# Fitting a nanobody to a GNAT acetyltransferase

A surface that mixes tyrosines with charged side chains poses a double problem: a binder must cover the aromatic rings without stranding the polar groups beside them. This site, on a GNAT family acetyltransferase from Dokdonia pacifica, spreads such a mixture over helices, strands and loops.

Target sequence: MSEIVSIKENTSSYDMIYQHLKNVEGLYVPPLSTYVNLEDYSHKLSNKADTIEILFDNNLVGLAAYYNNDQYLYLSNISIEKEYLKRGYGTILINRLIEKSLLYKKKILLEVNKGNTKAIKFYKKHGFMVHKTIDDSYEMCLQ

Starting nanobody: EVQLVESGGGLVQAGGSLRLSCVASGIDADLEYMAWYRQPPGNERDWVATIRFTRKGYADSVKGRFTVSRDNAKNTLYLQMNSLEPEDTATYYCWDLIDDIWGQGTLVTVSS

Backbone model:
């Protein structure tokens, strides 16, 4: 089978999302499973979120999951499998979300732990600004 | 479809306390991404408190007086309001970000 990287939207099952999040949860600051139940989180994403997906040989290796509500797009998750980091996939995911923001004429909101300086720099590079503080996290916004 | 019902509002003297409840019903209801807002008479809705999983945030005007909490077993979001002031008089609403659903609100009146 030829290796193919593809970018898809809303094609990943619960099982694909859960397995991806289980693989990457330790890369979160703090690790994702310390404050969420991965099964419940994955069910909610698969049932209610829109997803932008990077598939390698039909395996989910990058995921941006967001909610499209009346006021804004809310980015719940953006993650890349460890083996696929530093290949520009994070930029591909966030740029696709920005395209959705422009299409829907809605700002993007997200939360990031204050200690996750790498993610904060990544979001600032893409035009996000700190909007408010929520406990140990920032809420950041792209207008 | 998820539905939200607030309760616990009423008349209270300044300095008093109230606890508001927001019960979520419907298949797949959960309370991971919730907020409390309030609408003072004749004014727009103002943000009060946010809960995201274990993280909580508060508007400056209520910090130290209000506490948001959640009981997942009961599908209920709470707002504990202490040291109430007349300026806290408003209709209080809970909001579910994921489902983009508002409750119908519960009126809190704080008398001087």
């Amino acid at each position: 089978m030829s290796e193919i990287v593809s970018i898809k939207e809303n094609t990943s099952s619960y099982d694909m999302i859960y397995q991806h999040l289980k693989n990457v949860e330790g890369l979160y600051v703090p690790p994702l499973s310390t404050y969420v139940n991965l099964e419940d989180y994955s069910h909610k994403l698969s049932n209610k979120a829109d997803t932008i997906e990077i598939l390698f040989d039909n395996n989910l290796v990058g995921l941006a999951a967001y909610y499209n509500n009346d006021q804004y797009l809310y980015l719940s998750n953006i993650s890349i499998e460890k083996e696929y980091l530093k290949r520009g996939y994070g930029t591909i995911l966030i740029n696709r979300l920005i395209e959705k923001s422009l299409l829907y004429k809605k700002k993007i909101l997200l939360e990031v732990n204050k200690g996750n300086t790498k993610a904060i720099k990544f979001y600032k590079k893409h035009g996000f600004m700190v909007h408010k503080t929520i406990d140990d996290s920032y809420e950041m916004c792209l207008q | 479809e998820v539905q939200l019902v607030e309760s616990g509002g009423g008349l209270v003297q300044a300095g008093g306390s109230l606890r508001l409840s927001c019960v979520a019903s419907g298949i797949d209801a959960d309370l991971e991404y919730m907020a409390w807002y309030r609408q003072p008479p004749g004014n727009e809705r103002d943000w009060v408190a946010t809960i995201r999983f274990t993280r909580k945030g508060y508007a400056d005007s209520v910090k130290g007086r209000f506490t948001v909490s959640r009981d997942n077993a009961k599908n209920t979001l709470y707002l504990q309001m202490n040291s109430l002031e007349p300026e806290d008089t408003a209709t209080y609403y809970c909001w579910d970000l994921i489902d983009d659903i508002w409750g119908q609100g519960t009126l809190v009146t704080v008398s001087s």

Structures and outcomes here are computed, not measured, and each effect comes from comparing predicted interfaces. Every step mutates the best design so far, called the reference. Numbering is sequential along each chain, and residues belong to the binder unless marked as the target's.

Initially, all three binding loops engage. In CDR1, Asp30 pairs with target Lys44 and Tyr33 meets target Tyr74. In CDR2, Phe53 rests against target Tyr35, Val36 and Tyr41, while Arg55 pairs with target Glu111. In CDR3, Trp95, Leu97 and Ile98 cover further tyrosines.

## The CDR2 backbone

K56R is predicted to be neutral for binding. Either residue makes the same main-chain hydrogen bond to target Asp135, which plausibly explains why exchanging the basic side chains matters little. The starting design remains the reference.

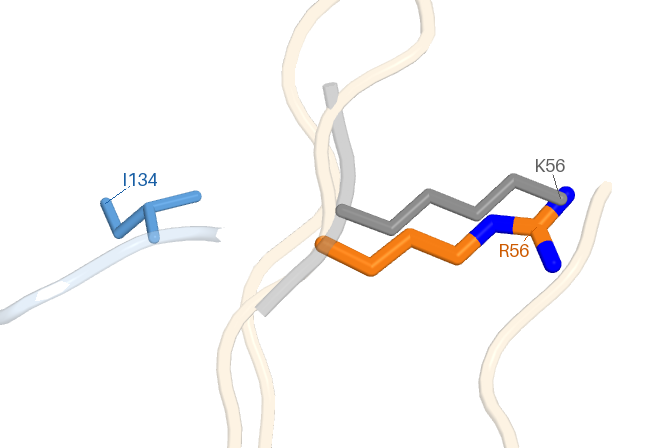
K56R near target Ile134, with the old side chain gray, the new one orange and the target blue. In every panel, a dashed line is a polar contact in that particular model; the discussion ignores those that don't recur across predictions.

Against the target, the K56Y form is predicted to perform far better than the reference. Tyr56 gives up the bond to target Asp135 and finds no lasting partner. The binder shifts, moving framework Trp47 from target Lys132 to target Ile134 and Asp135, and bringing Tyr33 against target Lys44. The benefit may therefore be indirect. K56Y is carried forward.

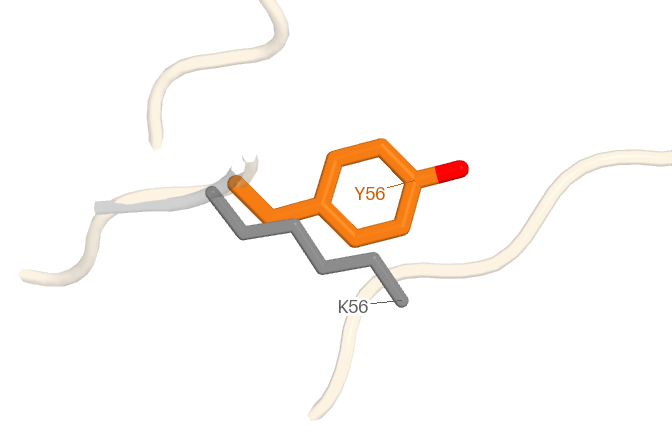
K56Y, with the old binder overlaid on the new pose and no target residue close enough to draw.

## Contacts with the target tyrosines

With G57D/I98L, the modelled complex weakens greatly, and no reliable pose emerges. In the reference, Gly57 of CDR2 grazes target Asp135, while Ile98 lies against target Tyr67 and Tyr74. A new carboxylate could repel that aspartate, or leucine's different branching could fit the rings poorly. The effects cannot be separated, and neither mutation is kept.

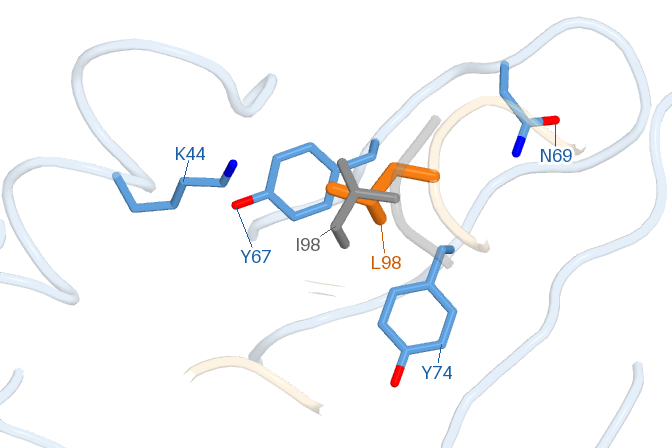
I98L among target Lys44, Tyr67, Asn69 and Tyr74.

The sequence containing Y33A/F53D is expected to bind far more loosely. Tyr33 had touched target Lys44 and Tyr74 and hydrogen-bonded to target Ser76, while Phe53 had covered target Val36 and Tyr41. The variant cannot be placed with confidence, perhaps because two rings disappear and a charge faces a nonpolar patch. It is discarded.

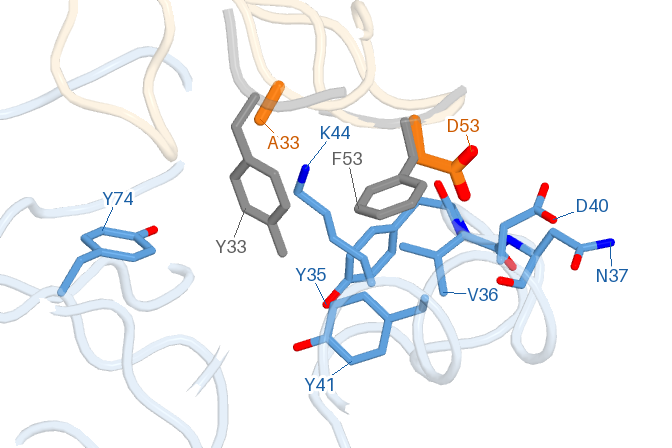
Y33A/F53D overlaid on the earlier pose, near target Tyr35, Val36, Tyr41, Lys44 and Tyr74.

The verdict on L97M/D100V is much poorer predicted binding. In the reference CDR3, Leu97 contacts target Tyr72 and Tyr74, and Asp100 contacts target Gln71 and Tyr72. Methionine adds flexibility and valine removes a charge, but without a dependable new pose the cause stays open. The reference stands.

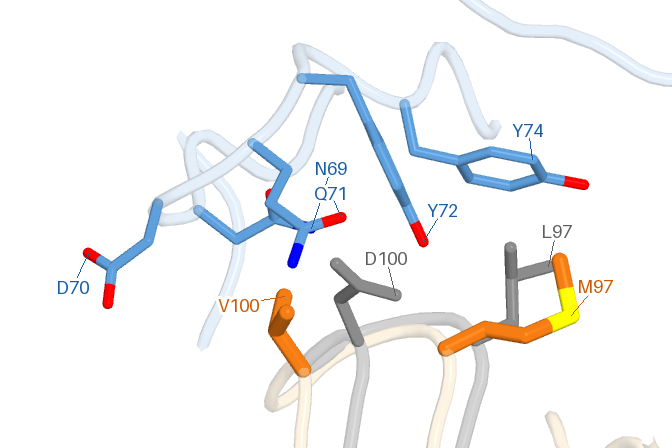
L97M/D100V beside target Asn69, Asp70, Gln71, Tyr72 and Tyr74.

## CDR1 and the neighboring CDR2

L31P/Y56R is a predicted gain for binding, and becomes the reference. Pro31 brushes target Lys44, where leucine had no steady contact, and Arg56 restores main-chain bonding to target Asp135. As the pose shifts, Glu32 takes over the hydrogen bond to target Ser76, Tyr33 bonds to target Glu139 instead, and Asp30 loses its salt bridge.

This design differs from the neutral K56R variant only at position 31. That comparison points to proline, which may help by restricting the shape of CDR1.

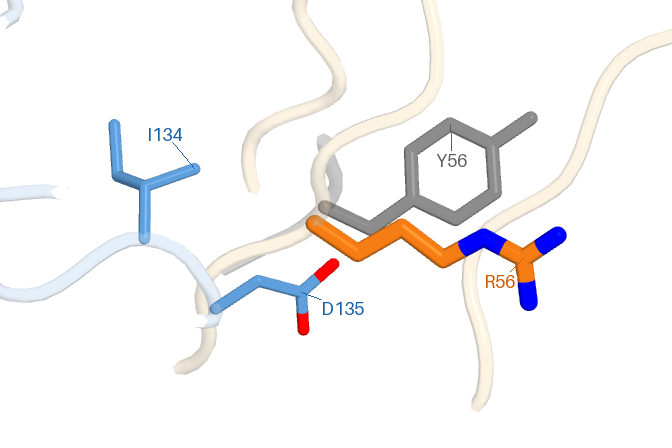
Y56R near target Ile134 and Asp135, with the old binder overlaid on the new pose.

The D30E/Y33S form performs far worse than the reference in the prediction, and is dropped. Glu30 gains a backbone bond to target Lys44 but, like aspartate, holds a negative charge near target Asp40. Ser33 loses the tyrosine's contacts with target Tyr74 and Glu139, and Arg52 also stops packing against that ring. Lost aromatic packing is a plausible contributor.

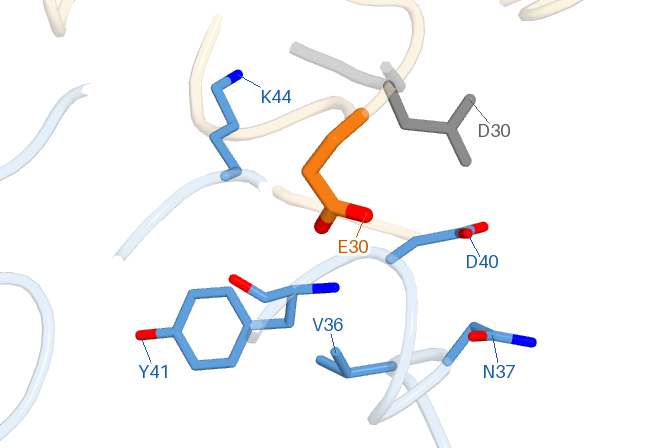
D30E beside target Asn37, Asp40, Tyr41 and Lys44.

With D30Q, the modelled complex holds about as well as before. Glutamine removes the like-charge pairing with target Asp40, bonds to the backbone of target Asn37, and reaches target Lys44 through its own backbone. These attractive-looking contacts bring no clear advantage, so Asp30 stays.

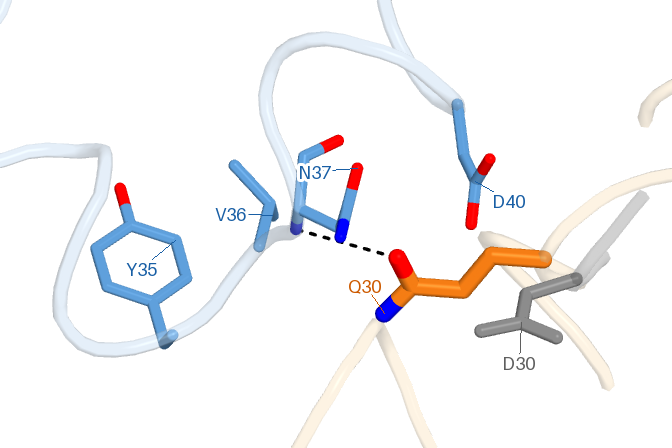
D30Q near target Tyr35, Val36, Asn37 and Asp40.

The sequence containing F53I/Y58L is predicted to bind much more loosely, and is set aside. Ile53 retains target Tyr35 and Val36 but misses target Tyr41, while Leu58 loses a glancing contact with target Thr133. Phenylalanine may be needed to span the patch, although either CDR2 mutation could be responsible.

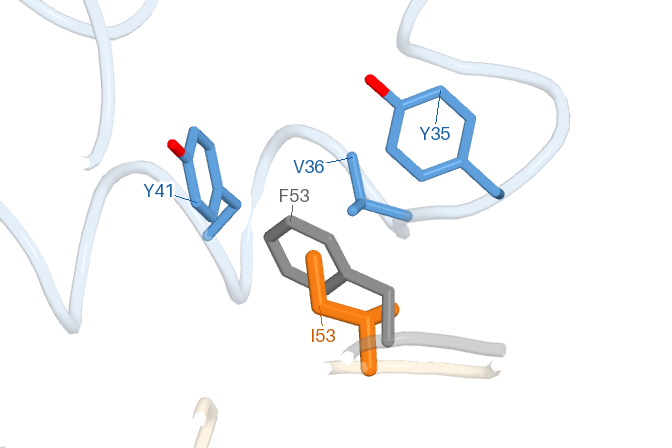
F53I against target Tyr35, Val36 and Tyr41.

## The flanks of CDR3

For D100R, the computed result is far poorer binding. Asp100 sits near the like charge of target Asp70, so a reversal looks appealing, yet it also bonds to that residue's backbone. Arginine bonds instead to the backbones of target Lys48 and Asn68, while Trp95 leaves target Tyr72 and Tyr33 leaves target Glu139. The longer side chain may disturb the wider fit. Asp100 is retained.

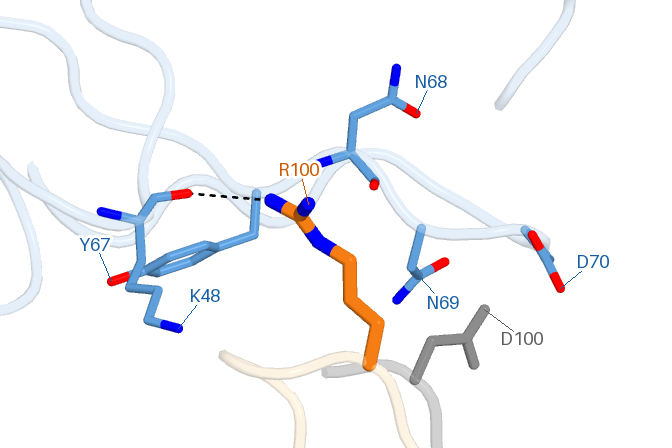
D100R among target Lys48, Asn68, Asn69 and Asp70.

W95L amounts to a large predicted loss for binding. Tryptophan lies against target Tyr72, whereas the smaller leucine makes no persistent contact. New backbone bonds from Leu97 and Ile98 accompany lost contacts at Arg56, Ile98 and Asp100, suggesting that the indole helps position CDR3. Trp95 stays.

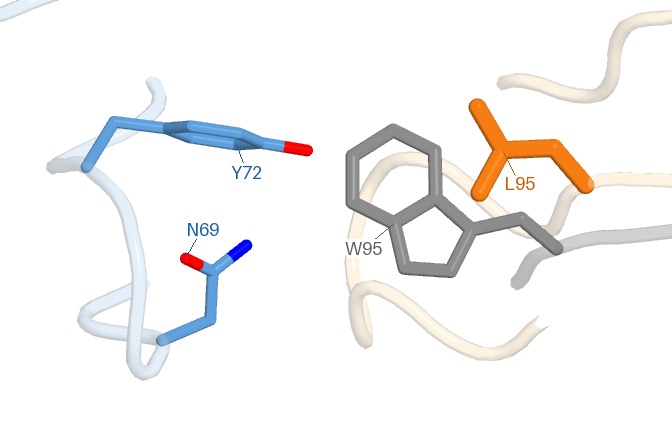
W95L beside target Asn69 and Tyr72.

## Charged side chains across the interface

Against the target, the R52V/R55P form is expected to perform far worse than the reference. Both CDR2 arginines form salt bridges with target Glu111; Arg52 also bonds to target Tyr74 and Ser76, and Arg55 to target Ser137. Valine merely leans on the glutamate, proline skims target Asp136, and the pose shifts. Loss of this polar network is the likely cost, and both arginines are kept.

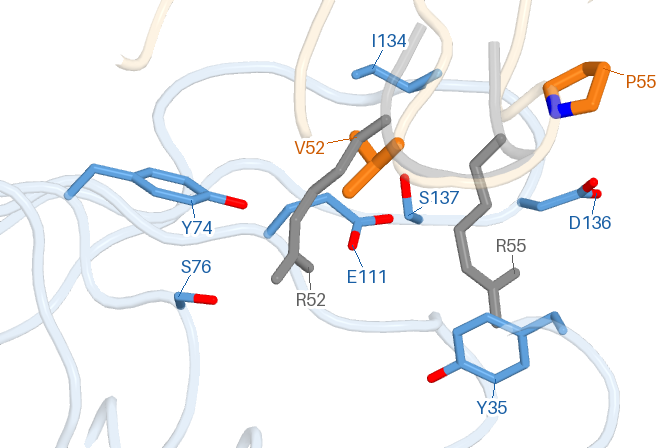
R52V/R55P near target Tyr74, Ser76, Glu111, Asp136 and Ser137.

Owing to D30A/E32P, the predicted complex weakens sharply and has no well-defined pose. Alanine removes the charge near target Asp40, but proline cannot reproduce the side-chain hydrogen bonding of Glu32, whose partner is target Ser76. A second consecutive proline might also distort CDR1. The pair is rejected.

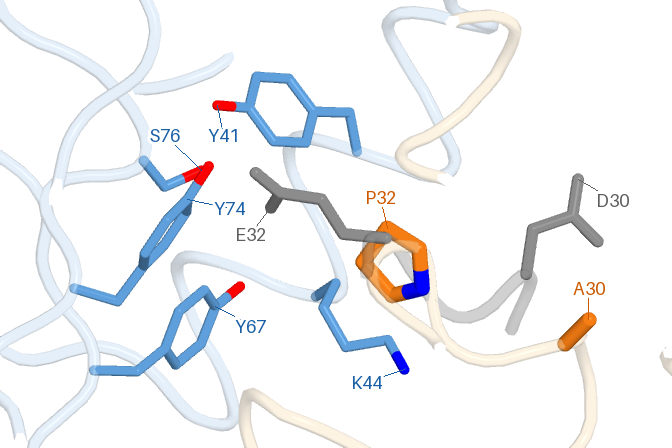
D30A/E32P overlaid on the earlier pose, near target Tyr41, Lys44, Tyr74 and Ser76.

The sequence containing R56E/L97A binds far more loosely in the model, and is not kept. Glu56 loses the backbone bonds to target Asp135 and brings negative charge toward that acidic loop. Ala97 no longer covers target Tyr74, and its backbone bond moves from target Asn69 to target Tyr72. Repulsion and lost packing may both contribute.

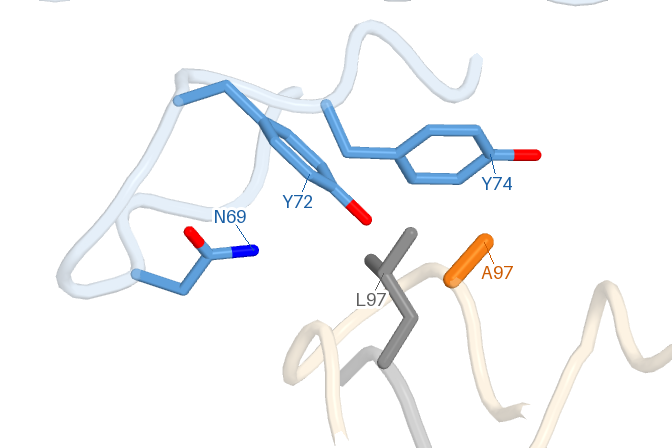
L97A beside target Asn69, Tyr72 and Tyr74.

## Small residues in CDR1 and CDR2

The verdict on A29G/T50S is improved predicted binding, and both mutations are carried forward. Gly29 grazes target Asp40 as well as target Lys44, while Ser50 gives up threonine's contact with target Ile134. The backbones of Asp28 and Asp30 gain bonds to target Lys44 and Asp40, respectively. Glycine may let CDR1 settle against the helix, though neither mutation is tested alone. Tyr33 releases target Glu139 and Trp95 releases target Tyr72, so those contacts appear dispensable.

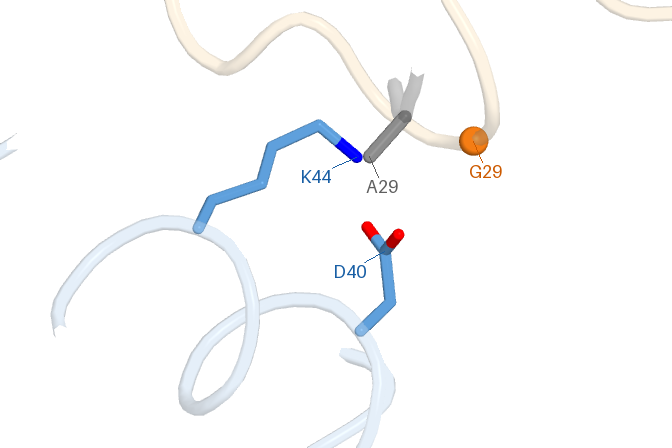
A29G near target Asp40 and Lys44.

T54G/R56K is predicted to make little difference to binding. Position 54 has only faint contacts, keeping target Asp135 and losing target Tyr35. Lys56 preserves both of arginine's backbone bonds to target Asp135, consistent with the earlier tolerance of this exchange. The reference is unchanged.

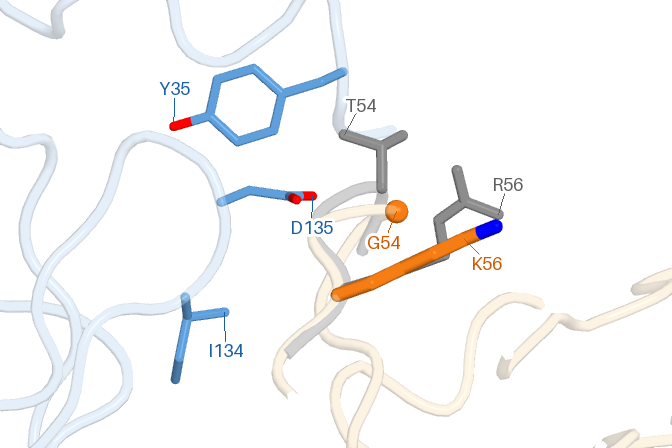
T54G/R56K near target Tyr35, Ile134 and Asp135.

## The assembled interface

The best design carries A29G/L31P/T50S/K56R. Its interface is modelled with confidence, and it is predicted to bind far better than the start.

Final sequence: EVQLVESGGGLVQAGGSLRLSCVASGIDGDPEYMAWYRQPPGNERDWVASIRFTRRGYADSVKGRFTVSRDNAKNTLYLQMNSLEPEDTATYYCWDLIDDIWGQGTLVTVSS

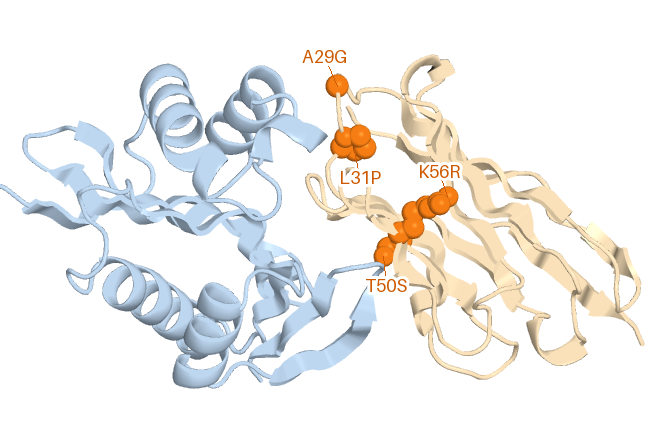
The final complex, with the target pale blue, the binder pale orange and side chains that differ from the start as orange spheres.

The predictions favor large side chains over the target's tyrosines: aromatic Tyr33 and Phe53, and aliphatic Leu97 and Ile98. They also favor Arg52 and Arg55 around target Glu111, and Glu32 toward target Ser76. These preferences come from paired mutations, so individual contributions remain uncertain. Single mutations support bulky Trp95 and short, acidic Asp100, while the salt bridge from Asp99 to target Lys48 is untested.

Backbone placement appears to matter too. The favored design has Pro31, together with the small pair Gly29 and Ser50, and its CDR1 main chain bonds to target Asp40 and Lys44. Position 56 accepts lysine or arginine beside target Asp135, or tyrosine in a shifted pose.

The predictions argue against shrinking the aromatic residues, removing the arginine pair, or adding acids beside the target's aspartate-rich loop. They also caution against treating every pair of nearby like charges as a defect, since neutralizing Asp30 gains nothing clear and replacing Asp100 with arginine costs a great deal.